The target was a DUF1330 domain-containing protein from Pseudomonadota.

Target sequence: MSAFVVALARIDINNRNLQTYIKKSEKLAEEYGGQYIIRGPSDTIIEGDYLIDRSLVVLEFTTLAKAESFFFSDSYQKEIKPLRAGTGIYDVAIYEAP

Starting nanobody, numbered sequentially along the chain: QVQLQESGGGLVQAGGSLRLSCAASGGTLSTYTVAWFRQAPGKAREFAAGIIWSTGRTDYEDSVKGRFTISRDNAKNTMYLQMNSLKPEDTAVYYCAASTLNSLYFARNENFIDYWGKGTQVTVSS

Every verdict on binding here was computed from structures that were themselves predicted, and nothing was measured.

The first mutant changed tyrosine 105 to valine in the nanobody's CDR3 loop, and it ranked worse than the starting design. Tyr105 had rested against the target's Ile13, Gly40 and Pro41, all in loops or at the end of a strand. With valine, the complex had no reliable predicted arrangement. Glycine and proline offer a shallow surface that suits a flat ring, and valine was probably too short to cover it.

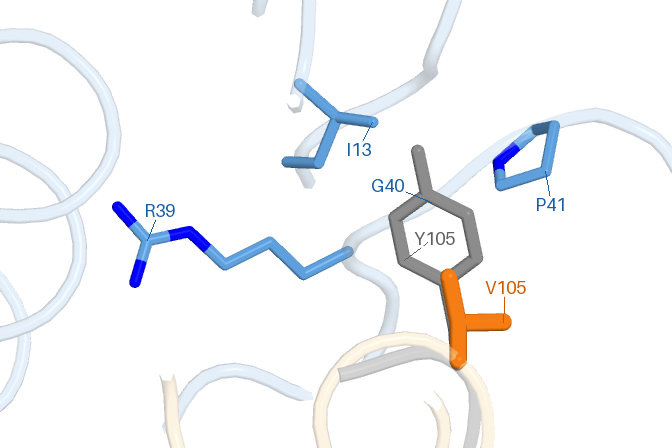
Tyrosine 105 to valine, laid onto the parent's pose near Ile13, Arg39, Gly40 and Pro41, with the old side chain gray, the new one orange and target residues blue. Dashes in these pictures mark polar contacts in a single prediction; the discussion ignores those that don't recur across predictions.

Changing phenylalanine 112 to tryptophan, also in CDR3, gave a mutant that ranked worse. Phe112 had lain between the target's Ile13 and a helix carrying Gln19, Ile22 and Lys23. The tryptophan version could not be placed with confidence, perhaps because its double ring needed more room than the site allowed.

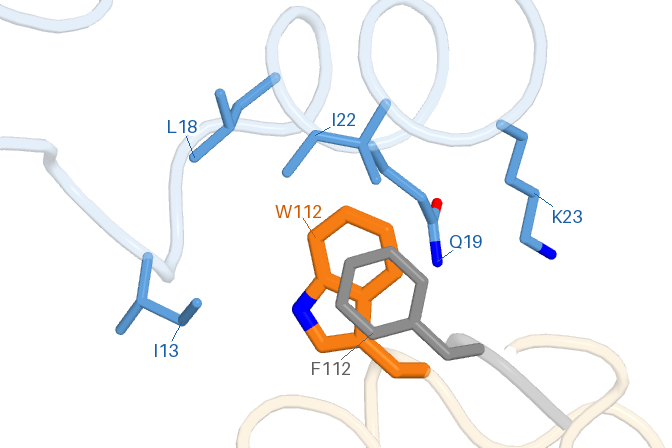
Phenylalanine 112 to tryptophan, beside the target's Ile13, Leu18, Gln19, Ile22 and Lys23.

A double replacement, tyrosine 105 to serine with phenylalanine 106 to leucine, ranked below the parent sequence. Phe106 had packed against the target's Ile13, Ile22 and Arg39, so the two neighboring rings together covered a largely nonpolar patch. Removing both left the binding mode uncertain, though this mutant alone could not show which loss mattered.

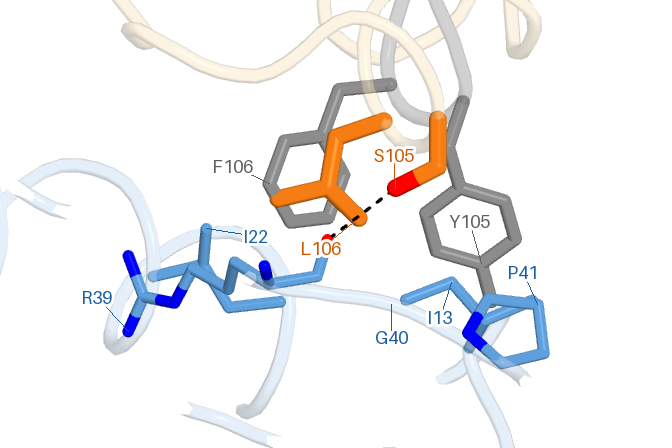
Tyrosine 105 to serine and phenylalanine 106 to leucine, with the target's Ile13, Ile22, Arg39, Gly40 and Pro41.

Serine 103 to glycine was paired with asparagine 111 to valine, and the ranking fell. In the parent's CDR3, Ser103 only grazed the target's Arg39. Asn111 did more, hydrogen bonding to Arg16, leaning on Gln19 and making a backbone hydrogen bond with Lys23. Valine cannot form side-chain hydrogen bonds and glycine loosens a loop, so either could have contributed to the poorly defined complex.

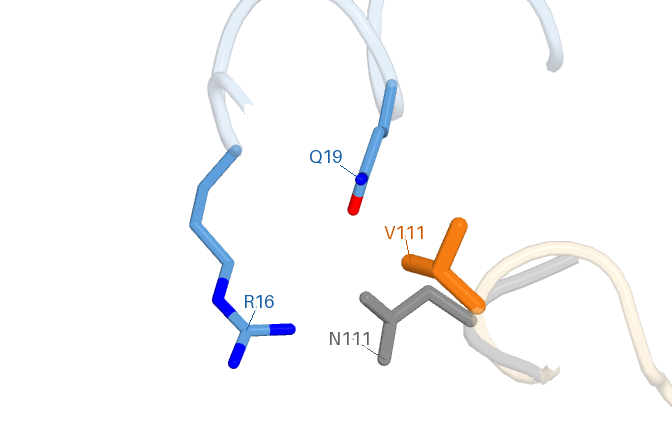
Asparagine 111 to valine, overlaid on the parent's pose next to the target's Arg16 and Gln19.

With phenylalanine 106 changed to methionine, the nanobody ranked worse. The ring's contacts with the target's Ile13, Ile22 and Arg39 gave way to an unsettled prediction. Methionine is hydrophobic too, but its slender, flexible chain may have filled the space less firmly.

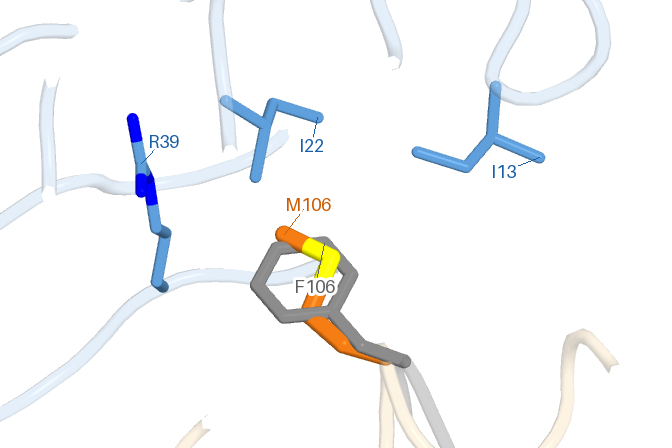
Phenylalanine 106 to methionine, among the target's Ile13, Ile22 and Arg39.

Serine 103 to glycine, this time alone, also ranked below the parent sequence, and no dependable pose emerged. Losing a faint touch on the target's Arg39 hardly explains that, although added flexibility in CDR3 might. Since glycine was enough to lower the ranking, the earlier double mutant said little about valine at position 111.

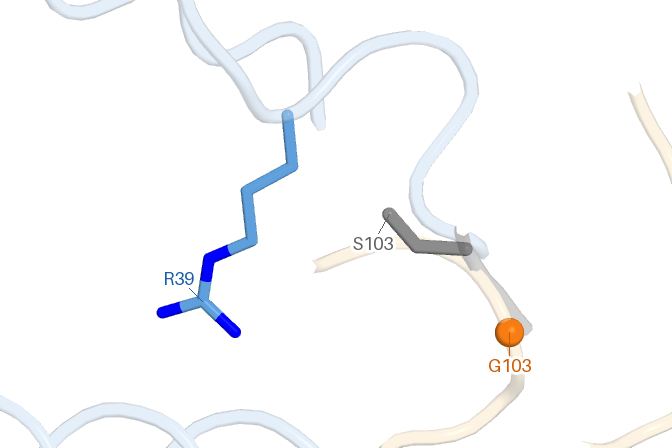
Serine 103 to glycine, near the target's Arg39.

The replacement of phenylalanine 106 to asparagine produced a worse ranking. It put a small polar amide where a ring had met the target's Ile13, Ile22 and Arg39, and the docking became uncertain. Isoleucine side chains offer an amide no hydrogen bonds to make up for the water it would have to shed, a likely reason for the drop.

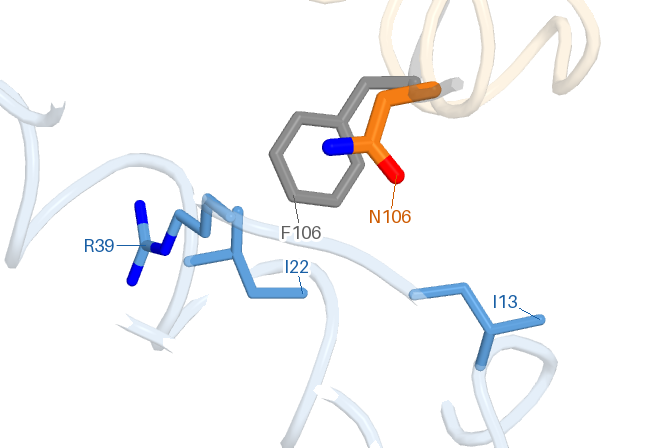
Asparagine in place of phenylalanine 106, superimposed on the parent's pose with the target's Ile13, Ile22 and Arg39.

Earlier in CDR3, leucine 101 to histidine ranked worse as well. Leu101 had lain against Lys23 and Glu26 on the target's helix, while the histidine mutant found no convincing placement. Both target residues have nonpolar stems beneath their charged tips, and these may have suited leucine better than a rigid, polar ring.

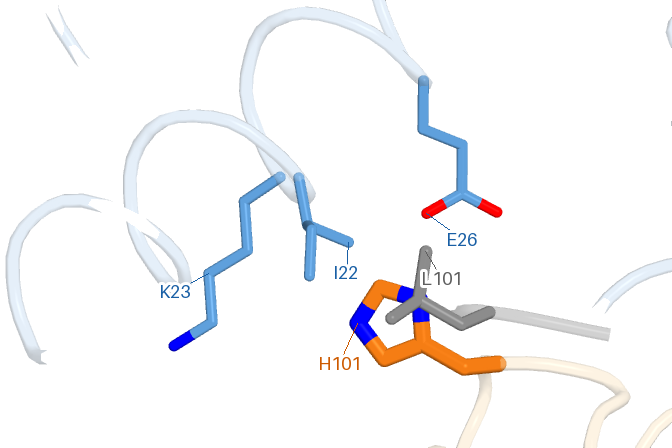
Leucine 101 to histidine, alongside the target's Ile22, Lys23 and Glu26.

Phenylalanine 106 to leucine, on its own, ranked about level with the parent sequence and was not carried forward. Leu106 kept the same target partners, Ile13, Ile22 and Arg39, so an aromatic ring was not essential. Leucine, like phenylalanine, is nonpolar and branches at its second side-chain carbon, a combination that methionine and asparagine each lack. The result also pointed to Ser105 as the likelier problem in the earlier mutant that contained Leu106.

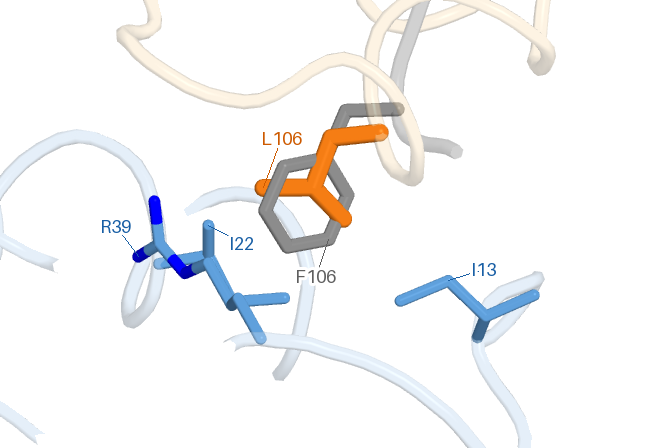
Phenylalanine 106 to leucine, shown with the target's Ile13, Ile22 and Arg39.

A mutant combining tyrosine 105 to arginine with phenylalanine 112 to isoleucine ranked worse. It gave up one ring over the target's Gly40 and Pro41 and another against the helix, both of which had touched Ile13, and its position on the target was left unresolved. A positive charge near the target's Arg39 may have been unwelcome, but the effects of the two replacements could not be separated.

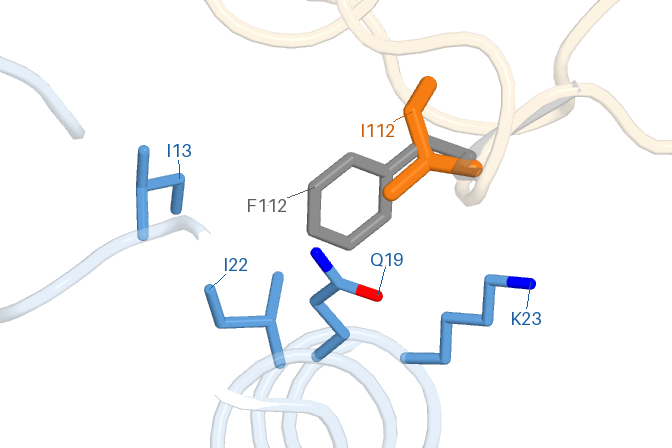
Phenylalanine 112 to isoleucine, laid over the parent's pose by the target's Ile13, Gln19, Ile22 and Lys23.

When phenylalanine 106 was changed to glutamate, the ranking went down. The packing against the target's Ile13, Ile22 and Arg39 was replaced by no trustworthy arrangement. Glutamate could in principle pair with Arg39, but burying a charge beside two isoleucines probably cost more than such a pairing could return.

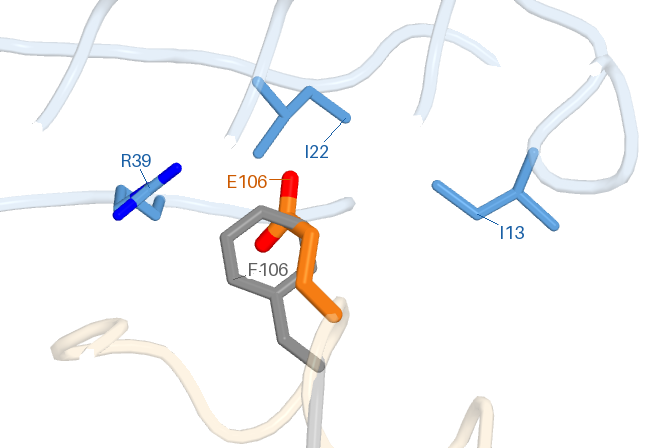
Phenylalanine 106 to glutamate, next to the target's Ile13, Ile22 and Arg39.

Asparagine 109 to tyrosine ranked better, and this mutant became the parent sequence. At this CDR3 position, asparagine had merely brushed the target's Ile13, Asn14 and Gln19. Tyr109 packed properly against Ile13, which the nanobody's rings at 105, 106 and 112 had already been contacting. The larger side chain seems to have reached hydrophobic surface that asparagine left exposed.

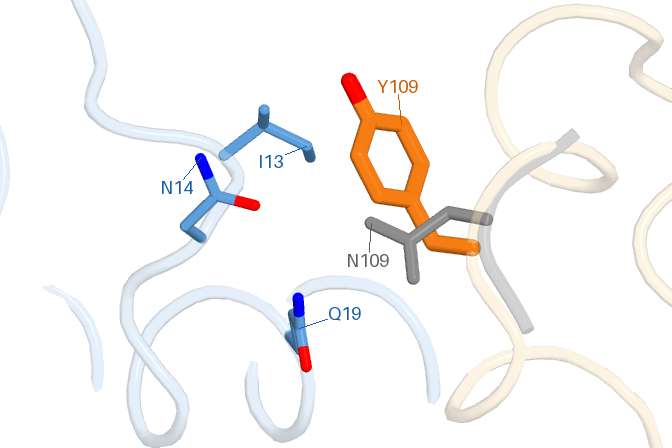
Asparagine 109 to tyrosine, with the target's Ile13, Asn14 and Gln19.

Isoleucine 52 to lysine in CDR2, together with phenylalanine 112 to leucine, ranked better than that parent, and both replacements were kept. Position 52 made no consistent contact with the target before or after. Leu112 held on to the target's Gln19 and Lys23 but no longer reached Ile13 or Ile22. Nearby, the nanobody's Leu101 gained contact with Ile22, and Asn111 shifted its packing from Gln19 to Arg16. A smaller residue at 112 may have let the loop settle differently against the helix, which would fit the poor result with tryptophan. Neither replacement was tested alone, however, so the gain belonged to the pair.

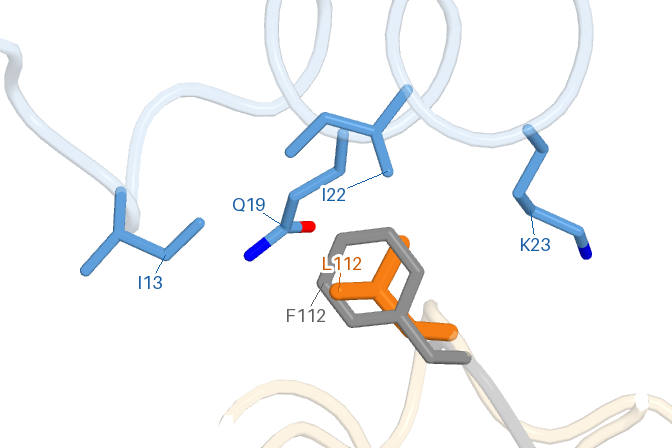
Phenylalanine 112 to leucine, facing the target's Ile13, Gln19, Ile22 and Lys23.

On this new background, tyrosine 105 to asparagine ranked far worse. With the ring gone from the target's Ile13, Gly40 and Pro41, the complex lost its well-defined pose. Asparagine is polar and valine is not, yet both had lowered the ranking, which suggested that the missing feature was tyrosine's broad, flat face.

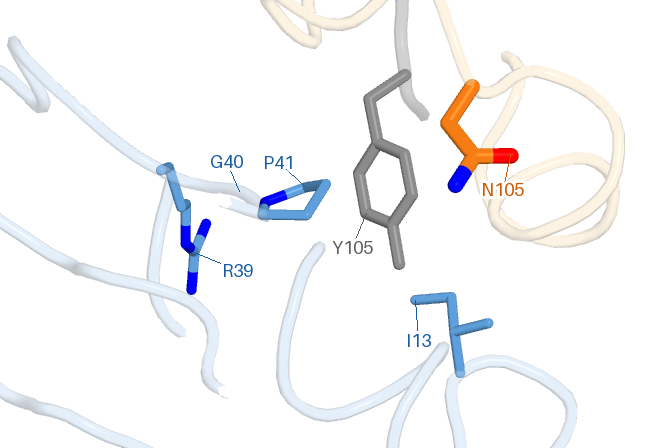
Tyrosine 105 to asparagine, placed on the parent's pose near the target's Ile13, Arg39, Gly40 and Pro41.

A better ranking came from asparagine 102 to serine, which joined the parent sequence. Asn102 in CDR3 had no lasting contact with the target, whereas Ser102 made both a side-chain and a backbone hydrogen bond with the target's Glu26. Its neighbor Ser103 also gained a hydrogen bond to the backbone of Arg39. The short hydroxyl side chain apparently let this stretch of loop sit close enough to link the target's helix and strand.

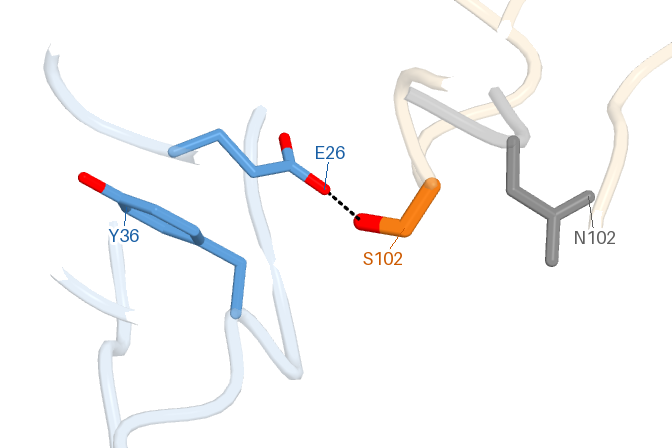
Asparagine 102 to serine, beside the target's Glu26 and Tyr36.

Leucine 101 to valine ranked far below the updated parent. By then Leu101 was packing against the target's Ile22 and Glu26, and the shorter valine touched only Lys23. The nanobody's Leu112 picked up Ile22 and its Asp114 formed a salt bridge with Lys23, but Asn111 lost its backbone hydrogen bond to that lysine. The new contacts evidently did not compensate. Taken with the histidine result, this suggested that the position needed both leucine's reach and its nonpolar character.

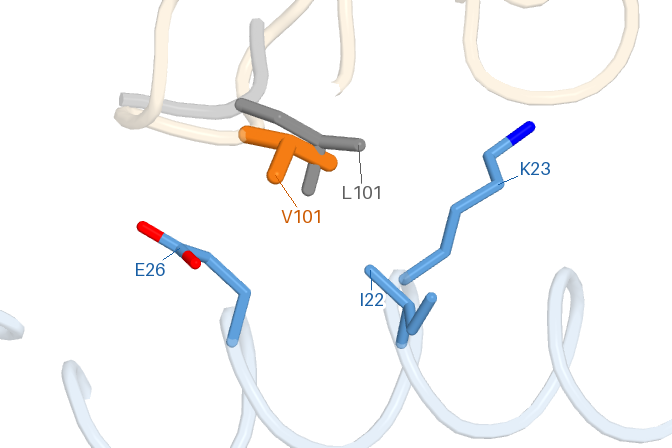
Leucine 101 to valine, near the target's Ile22, Lys23 and Glu26.

The best design overall carried four replacements: isoleucine 52 to lysine, asparagine 102 to serine, asparagine 109 to tyrosine and phenylalanine 112 to leucine. It ranked far better than the starting nanobody, and its interface was predicted with confidence.

Final sequence: QVQLQESGGGLVQAGGSLRLSCAASGGTLSTYTVAWFRQAPGKAREFAAGIKWSTGRTDYEDSVKGRFTISRDNAKNTMYLQMNSLKPEDTAVYYCAASTLSSLYFARYENLIDYWGKGTQVTVSS

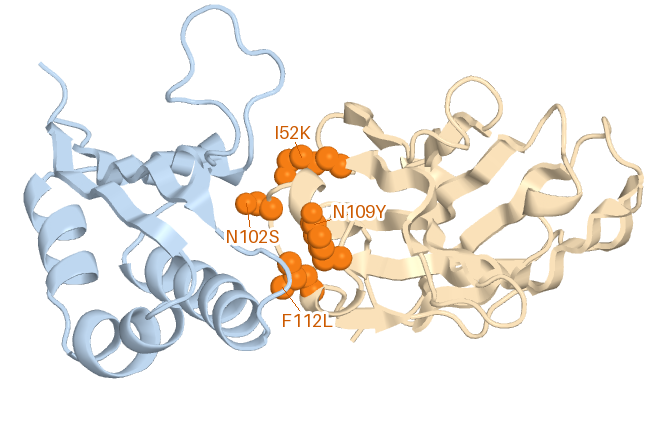
The whole final complex, with the target pale blue, the nanobody pale orange and the side chains that differ from the start as orange spheres.

The predictions favored a binder whose CDR3 covered the target's hydrophobic patch around Ile13 and Ile22. That meant a tyrosine at 105 lying over Gly40 and Pro41, phenylalanine or leucine at 106, another tyrosine at 109 against Ile13, and leucine at 101 reaching Ile22. Leucine at 112 suited the helix face at Gln19 and Lys23, although it was only tested alongside Lys52.

Around that core, the models favored small polar side chains: Ser102 bonding to the target's Glu26, Ser103 to the backbone of Arg39, and Asn111 to Gln19 and, through a backbone bond, Lys23. Arg57 in CDR2 added a salt bridge with the target's Asp43, though no mutant probed its value. The predictions disfavored small side chains at 105, polar or charged residues or methionine at 106, histidine or valine at 101, glycine at 103 and the extra bulk of tryptophan at 112.